Biochemist: Which surface of the gliding motility protein GldC, from Bacteroidota, does this antibody Fv cover?

The target is: MPMKNSEIKLNVGLDENNVPEKITWYAEDSSDKPAEAKGVMLTLWDKKENNTLRIDLWTKEMTVEEMRFFCCQTMLTLSDTFLRATGDAENASVLKEFAANFAKKLSVLK

The starting design is: VH: QVQLQQSGPRLVRPSQTLSLTCAISGDSISKKNSIWSWIRQSPSRGLEWLGRTLYSKGFYNKYAVSVESRITVNPDTSRNQFTLQLNSVTPEDTALYYCARIKETSLYSQYFDYWGQGTLVTVSS VL: QSALTQPASVSGSPGQSITISCTGTSSDGGVLGRVHWYQQHPDKAPKVLLYETSKRASGVSSRFSGSKSGNTASLTISGLQAEDQADYHCQSLDFDFKPVFGGGTKLTVL

In silico complex, binder last:
Amino acid sequence: MPMKNSEIKLNVGLDENNVPEKITWYAEDSSDKPAEAKGVMLTLWDKKENNTLRIDLWTKEMTVEEMRFFCCQTMLTLSDTFLRATGDAENASVLKEFAANFAKKLSVLK
Amino acid sequence: QVQLQQSGPRLVRPSQTLSLTCAISGDSISKKNSIWSWIRQSPSRGLEWLGRTLYSKGFYNKYAVSVESRITVNPDTSRNQFTLQLNSVTPEDTALYYCARIKETSLYSQYFDYWGQGTLVTVSS
Amino acid sequence: QSALTQPASVSGSPGQSITISCTGTSSDGGVLGRVHWYQQHPDKAPKVLLYETSKRASGVSSRFSGSKSGNTASLTISGLQAEDQADYHCQSLDFDFKPVFGGGTKLTVL
Repeated sequence: MPMKNSEIKLNVGLDENNVPEKITWYAEDSSDKPAEAKGVMLTLWDKKENNTLRIDLWTKEMTVEEMRFFCCQTMLTLSDTFLRATGDAENASVLKEFAANFAKKLSVLK
Repeated sequence: QVQLQQSGPRLVRPSQTLSLTCAISGDSISKKNSIWSWIRQSPSRGLEWLGRTLYSKGFYNKYAVSVESRITVNPDTSRNQFTLQLNSVTPEDTALYYCARIKETSLYSQYFDYWGQGTLVTVSS
Repeated sequence: QSALTQPASVSGSPGQSITISCTGTSSDGGVLGRVHWYQQHPDKAPKVLLYETSKRASGVSSRFSGSKSGNTASLTISGLQAEDQADYHCQSLDFDFKPVFGGGTKLTVL
């Protein structure tokens, strides 16, 4: 069957010191215009290297509180992805409980 | 077209188990990544999500904290339906109960795109 | 307790435009993300009106529009008609990605 293509675009504006100042993103199923983000955590399983690559960027506007929230929700979504991809409910629950307790410890979730 | 047909008793006594069934037509309960949910509505609390079952490599349940110790959502692939069981009911569980399909987008957003007709369940002696 | 706050009632005359707000609260860690809206006529099940904040469900008139600014989403109905008299509910996900609903808004067409 012919392959269908779908684009995801990230554009990063840098200041004179190469520090991220603005991040915009666009995905095929979003609205007709790009949106702004303060942070990106992009994780890739590199097919050639058989290893995990990460691209982590955040703008000057990203606060510590926003980063705490972002990290905690990222862990929650990782537990869901792990469950759906592996069917390993026991270990997915371990990851989910850790993420919830960590969020509570950081005062992200009361 | 997707349709959800509800059935079940309308009167349940306190401490008993409320049991409702939602039959699906025009879709499959075991379609990959499909999500099937129960919601209730009362004058005092409005709409309240109760729980759902998700099909992926199997059925995986998630429940609202308020009912998680008493609720079970049971899929039945052979009849293409799912049930709500809510144990140890009290008059506070009196509500109009709906089943609904959750549509999930690629951005981890979820909304209820098809709803059953609703079943008014009264919990009283 | 609802993590999403809506006015209990709103009224308008035929032909007017009205706006119903939906505001997330921080009391339980809820941050308002994408918001969905449901219309519910008396004795009927809710039906999706808008999804992904601003996209209209199939068959929904262009008189209905949605937007979001900060932690507040808005449903706007222009050219108000008698059949628009209904309850309107907003919905999103909480921090744990569980569905949460607003308290609902009764719209009266005068």

Structural biologist: Mostly a helical face. The light chain lies over target F69, L76 and neighbouring hydrophobic residues, while the heavy chain surrounds target R84. Numbering is sequential along each chain, not by an antibody scheme. All structures and outcomes here are computed predictions, unverified by measurement.

Biochemist: How do heavy S106→R and light R34→K change affinity?

Structural biologist: They are predicted to raise it. The serine only grazes target D29, whereas arginine reaches it for a salt bridge and hydrogen-bonds to target S30. Light 34 loses a faint contact with target W25, and heavy Y108 shifts its hydrogen bond from target T81 to D80. The charge pair is a plausible cause, though neither replacement is isolated. This mutant becomes the working design.

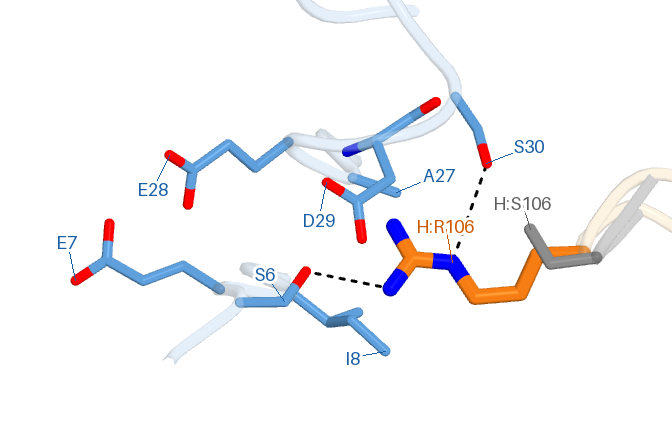
Heavy S106→R is shown with the old side chain gray, the new one orange, and target residues including D29 and S30 blue. Dashes in these pictures mark polar contacts in a single prediction; only those that persist from model to model count as bonds in the text.

Biochemist: With heavy K57→N and light F95→S, is binding increased, decreased or unchanged?

Structural biologist: Greatly decreased, in the prediction. Heavy K57 normally lies against target A85, T86 and G87, and light F95 fills a patch including target F69, L76 and L109. The mutant cannot be placed reliably, so its contacts are unknown.

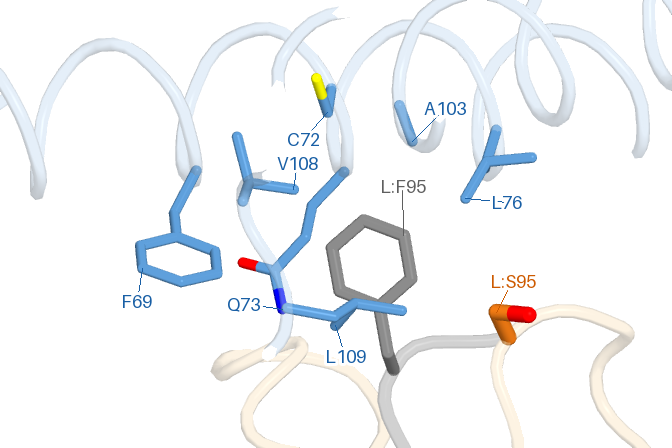
Light F95→S is shown with target F69, L76, V108 and L109.

Biochemist: Which way does binding move with heavy L54→T and heavy R106→N?

Structural biologist: Sharply downward, as modelled. Heavy L54 rests on target R84 in the working design, and neutral asparagine cannot reproduce the salt bridge to target D29. Either replacement could matter, but the mutant's position is too uncertain to tell.

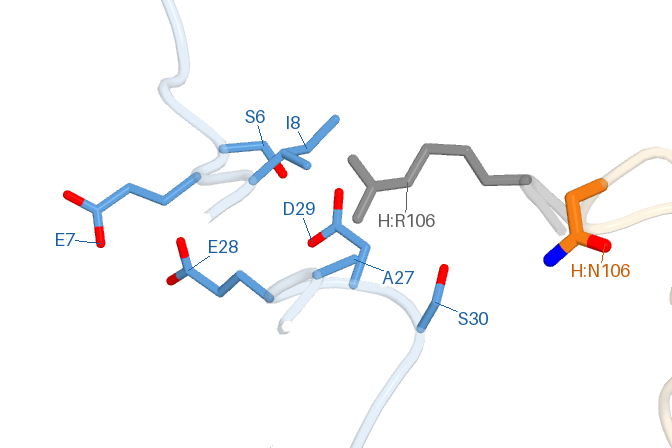
Heavy R106→N is laid onto the earlier design's pose, beside target D29 and S30.

Biochemist: What does light D96→M do to affinity?

Structural biologist: It is expected to raise it. Aspartate hardly reaches target L76, while methionine settles against L76 and A100. A flexible, nonpolar side chain presumably suits that hydrophobic surface better than a charge. Among other shifts, light F97 also gains target L76. The working design takes this replacement.

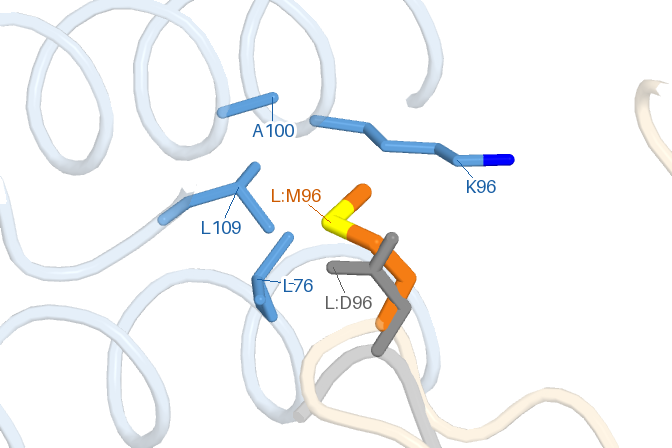
Light D96→M is shown with target L76, K96, A100 and L109.

Biochemist: How would you classify light D94→T with light F97→S?

Structural biologist: As a large predicted decrease in binding. Light D94 skims target Q73, and the F97 ring covers target Q73, L76 and T77. Neither new residue holds a contact, and heavy L107 and Y108 lose interactions too. Removing the ring may be costly, but the two effects cannot be separated.

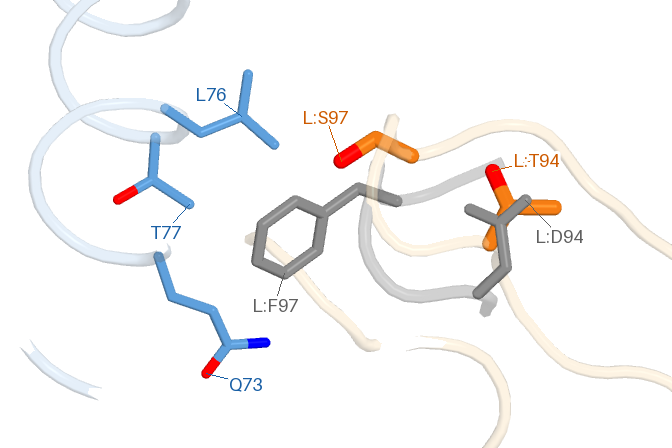
Light F97→S and D94→T are shown with target Q73, L76 and T77.

Biochemist: In which direction do heavy L54→G and light S27→K take binding?

Structural biologist: Downward, by prediction. Glycine has no side chain to lay against target R84 as leucine does, though heavy Y60 gains a hydrogen bond there. Light 27 merely trades a glancing contact with target K110 for one with V108. I suspect the lost packing, without being able to isolate it.

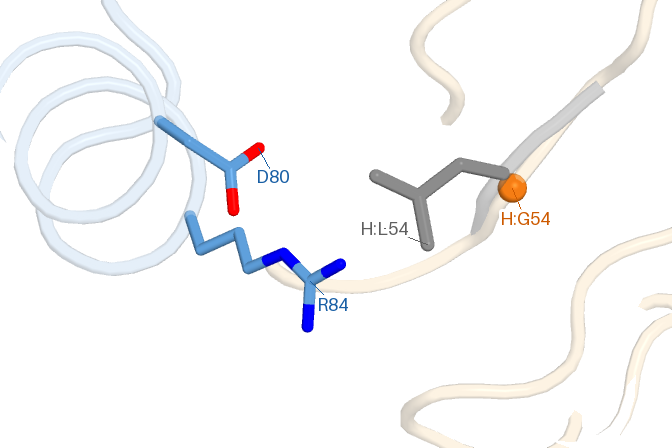
Heavy L54→G is shown with target D80 and R84.

Biochemist: How does affinity respond to light V31→G with light F95→S?

Structural biologist: Computed affinity falls steeply. Glycine gives up valine's contact with target F69. Serine keeps the backbone hydrogen bond to target Q73 and still meets F69 and L109, but leaves target L76, A103 and V108. Both replacements strip nonpolar bulk from the same patch.

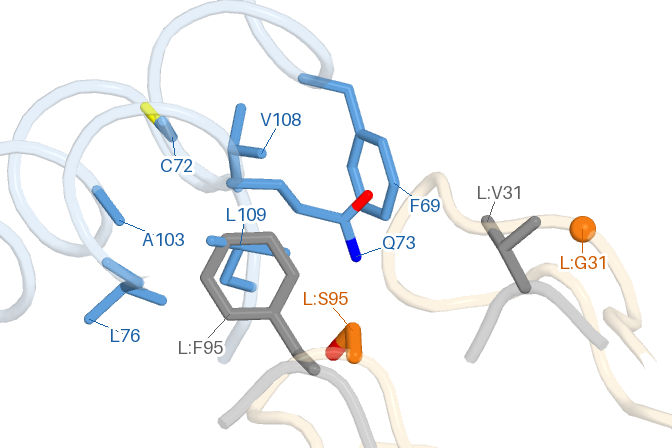
Light F95→S and V31→G are shown with target F69, Q73, L76 and L109.

Biochemist: Does heavy I35→Y increase binding, decrease it or leave it unchanged?

Structural biologist: It decreases predicted binding. Isoleucine just brushes target R84, and tyrosine adds a hydrogen bond to it, so the contacts don't explain the decline. An extra hydrogen bond does not guarantee a better design.

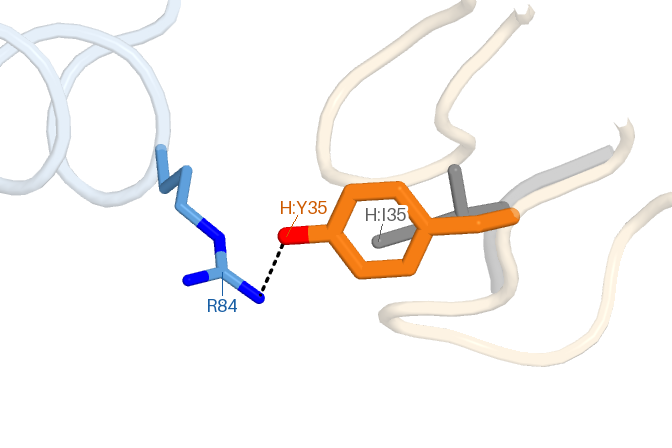
Heavy I35→Y is shown with target R84.

Biochemist: What is the direction for heavy S109→E with heavy F112→L?

Structural biologist: Upward: modelled binding improves. Neither position touches the target consistently, before or after. An indirect effect on the loop is possible, but the contacts offer no explanation. Both replacements enter the working design.

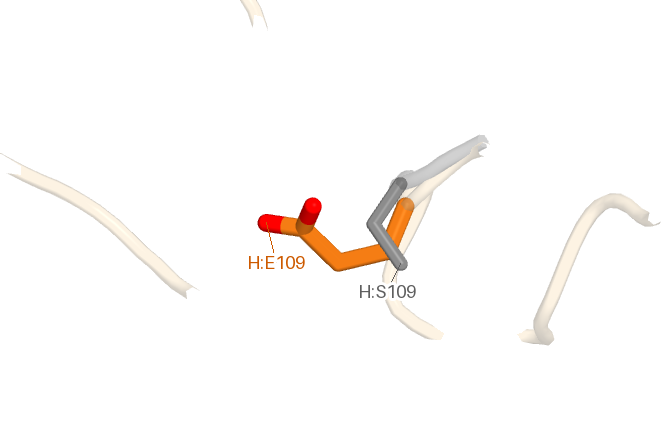
Heavy S109→E is shown with no target residue near enough to draw.

Biochemist: How does light F95→S alone change affinity?

Structural biologist: It is predicted to lower it greatly. Of the ring's broad footprint, serine retains only target F69 and the backbone hydrogen bond to Q73. Heavy Y108 also lets go of target D80. So this replacement is damaging by itself, probably because it vacates the hydrophobic patch.

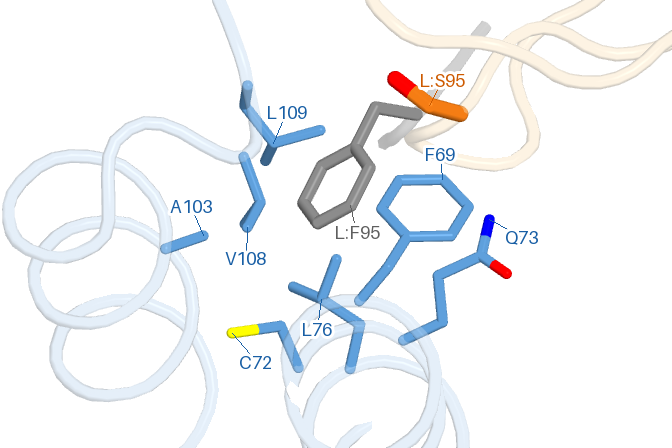
Light F95→S is shown with target F69, C72, Q73 and L76.

Biochemist: How do you classify light D94→H?

Structural biologist: As a decrease in expected binding. A marginal contact with target Q73 gives way to an equally marginal one with L109, which hardly accounts for it.

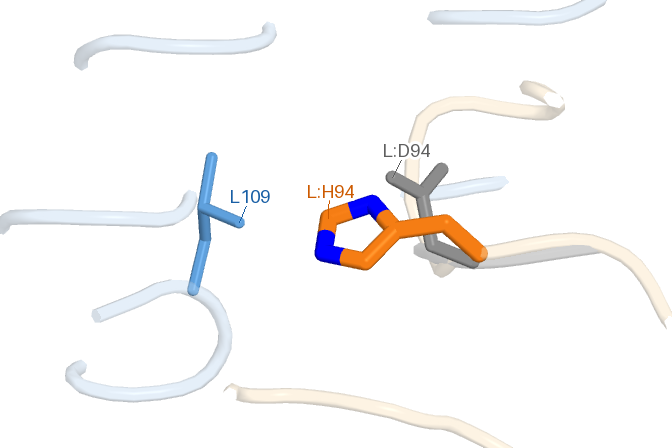
Light D94→H is shown with target L109.

Biochemist: Which way does binding go with light D94→K?

Structural biologist: Far downward, in the model. Lysine loses the faint contact with target Q73, and heavy Y108 loses its packing against target T77 and its hydrogen bond to D80. Since the threonine, histidine and lysine mutants all fare worse, I infer that aspartate may help organize the binding loops.

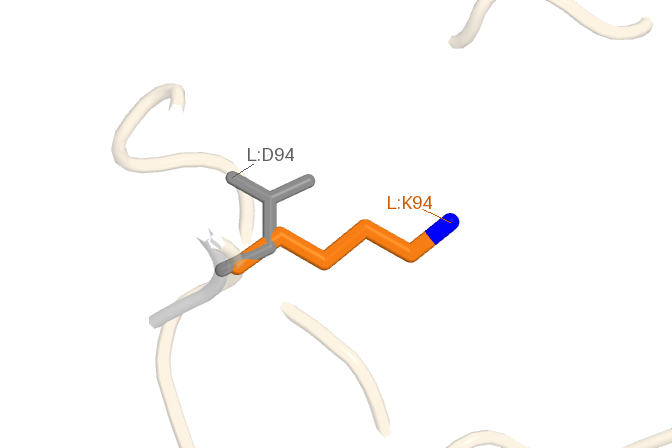
Light D94→K is shown with no target residue near enough to draw.

Biochemist: What happens to affinity with light F95→L?

Structural biologist: Predicted affinity drops a long way. Leucine still meets target F69 and L109, but loses the rest of the patch and the backbone hydrogen bond to Q73. Being hydrophobic is apparently not enough.

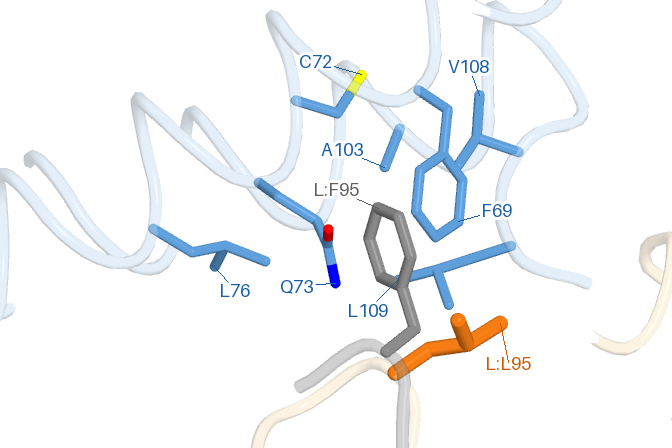
Light F95→L is shown with target F69, Q73, L76 and L109.

Biochemist: Is binding increased, decreased or unchanged with light F95→I?

Structural biologist: Strongly decreased, as computed. Isoleucine keeps target F69, Q73, V108 and L109, along with the backbone hydrogen bond, yet misses C72, L76 and A103. The patch seems to need the reach and flat shape of phenylalanine.

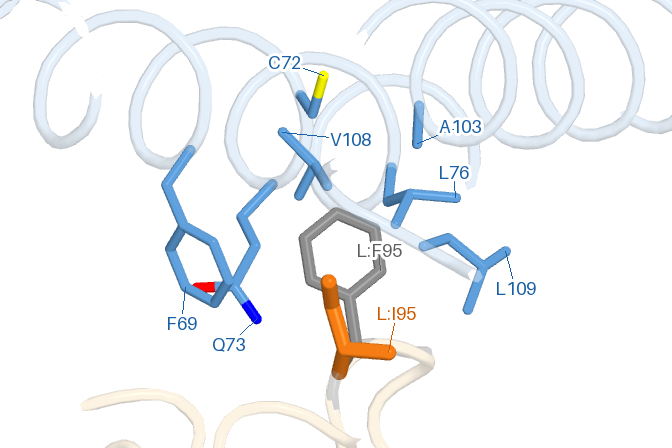
Light F95→I is shown with target F69, C72, L76 and A103.

Biochemist: In which direction do heavy N33→Q and light K55→R move binding?

Structural biologist: Neither: predicted binding stays about the same. Glutamine turns a passing contact with target R84 into a hydrogen bond. Arginine exchanges lysine's hydrogen bond to the target S30 backbone for a salt bridge with D32. With no clear net gain, the working design stays as it is.

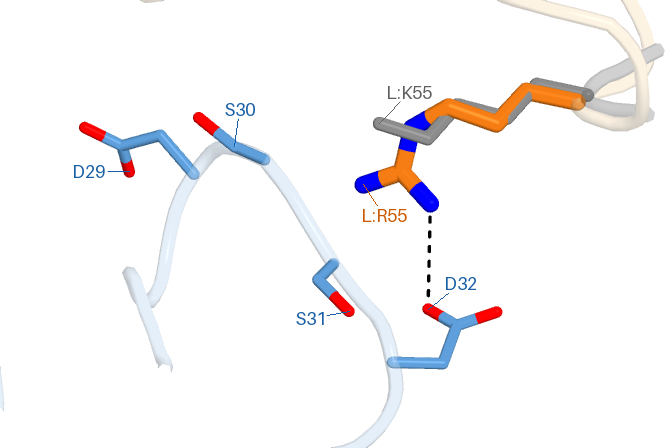
Light K55→R is shown with target D29, S30, S31 and D32.

Biochemist: Which design comes out best overall?

Structural biologist: The one carrying heavy S106→R, S109→E and F112→L with light R34→K and D96→M. It is predicted to bind far better than the start, and its interface is modelled with confidence.

Its sequence is: VH: QVQLQQSGPRLVRPSQTLSLTCAISGDSISKKNSIWSWIRQSPSRGLEWLGRTLYSKGFYNKYAVSVESRITVNPDTSRNQFTLQLNSVTPEDTALYYCARIKETRLYEQYLDYWGQGTLVTVSS VL: QSALTQPASVSGSPGQSITISCTGTSSDGGVLGKVHWYQQHPDKAPKVLLYETSKRASGVSSRFSGSKSGNTASLTISGLQAEDQADYHCQSLDFMFKPVFGGGTKLTVL

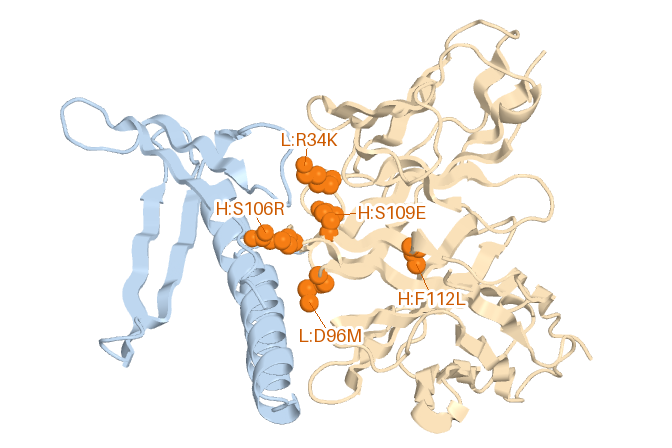
The whole final complex is shown with the target pale blue, the binder pale orange, and side chains that differ from the start as orange spheres.

Biochemist: So what does this target want from a binder?

Structural biologist: The predictions favor nonpolar cover for its helical face: above all phenylalanine at light 95, then methionine at light 96 against target L76 and A100. On the weaker evidence of paired replacements, they favor phenylalanine at light 97, leucine at heavy 54 against target R84, and arginine at heavy 106 opposite target D29. They also favor keeping aspartate at light 94, and heavy E109 with L112, despite little or no direct contact. Avoid small polar or aliphatic residues at light 95, histidine or lysine at light 94, and tyrosine at heavy 35, even though it offers target R84 a hydrogen bond.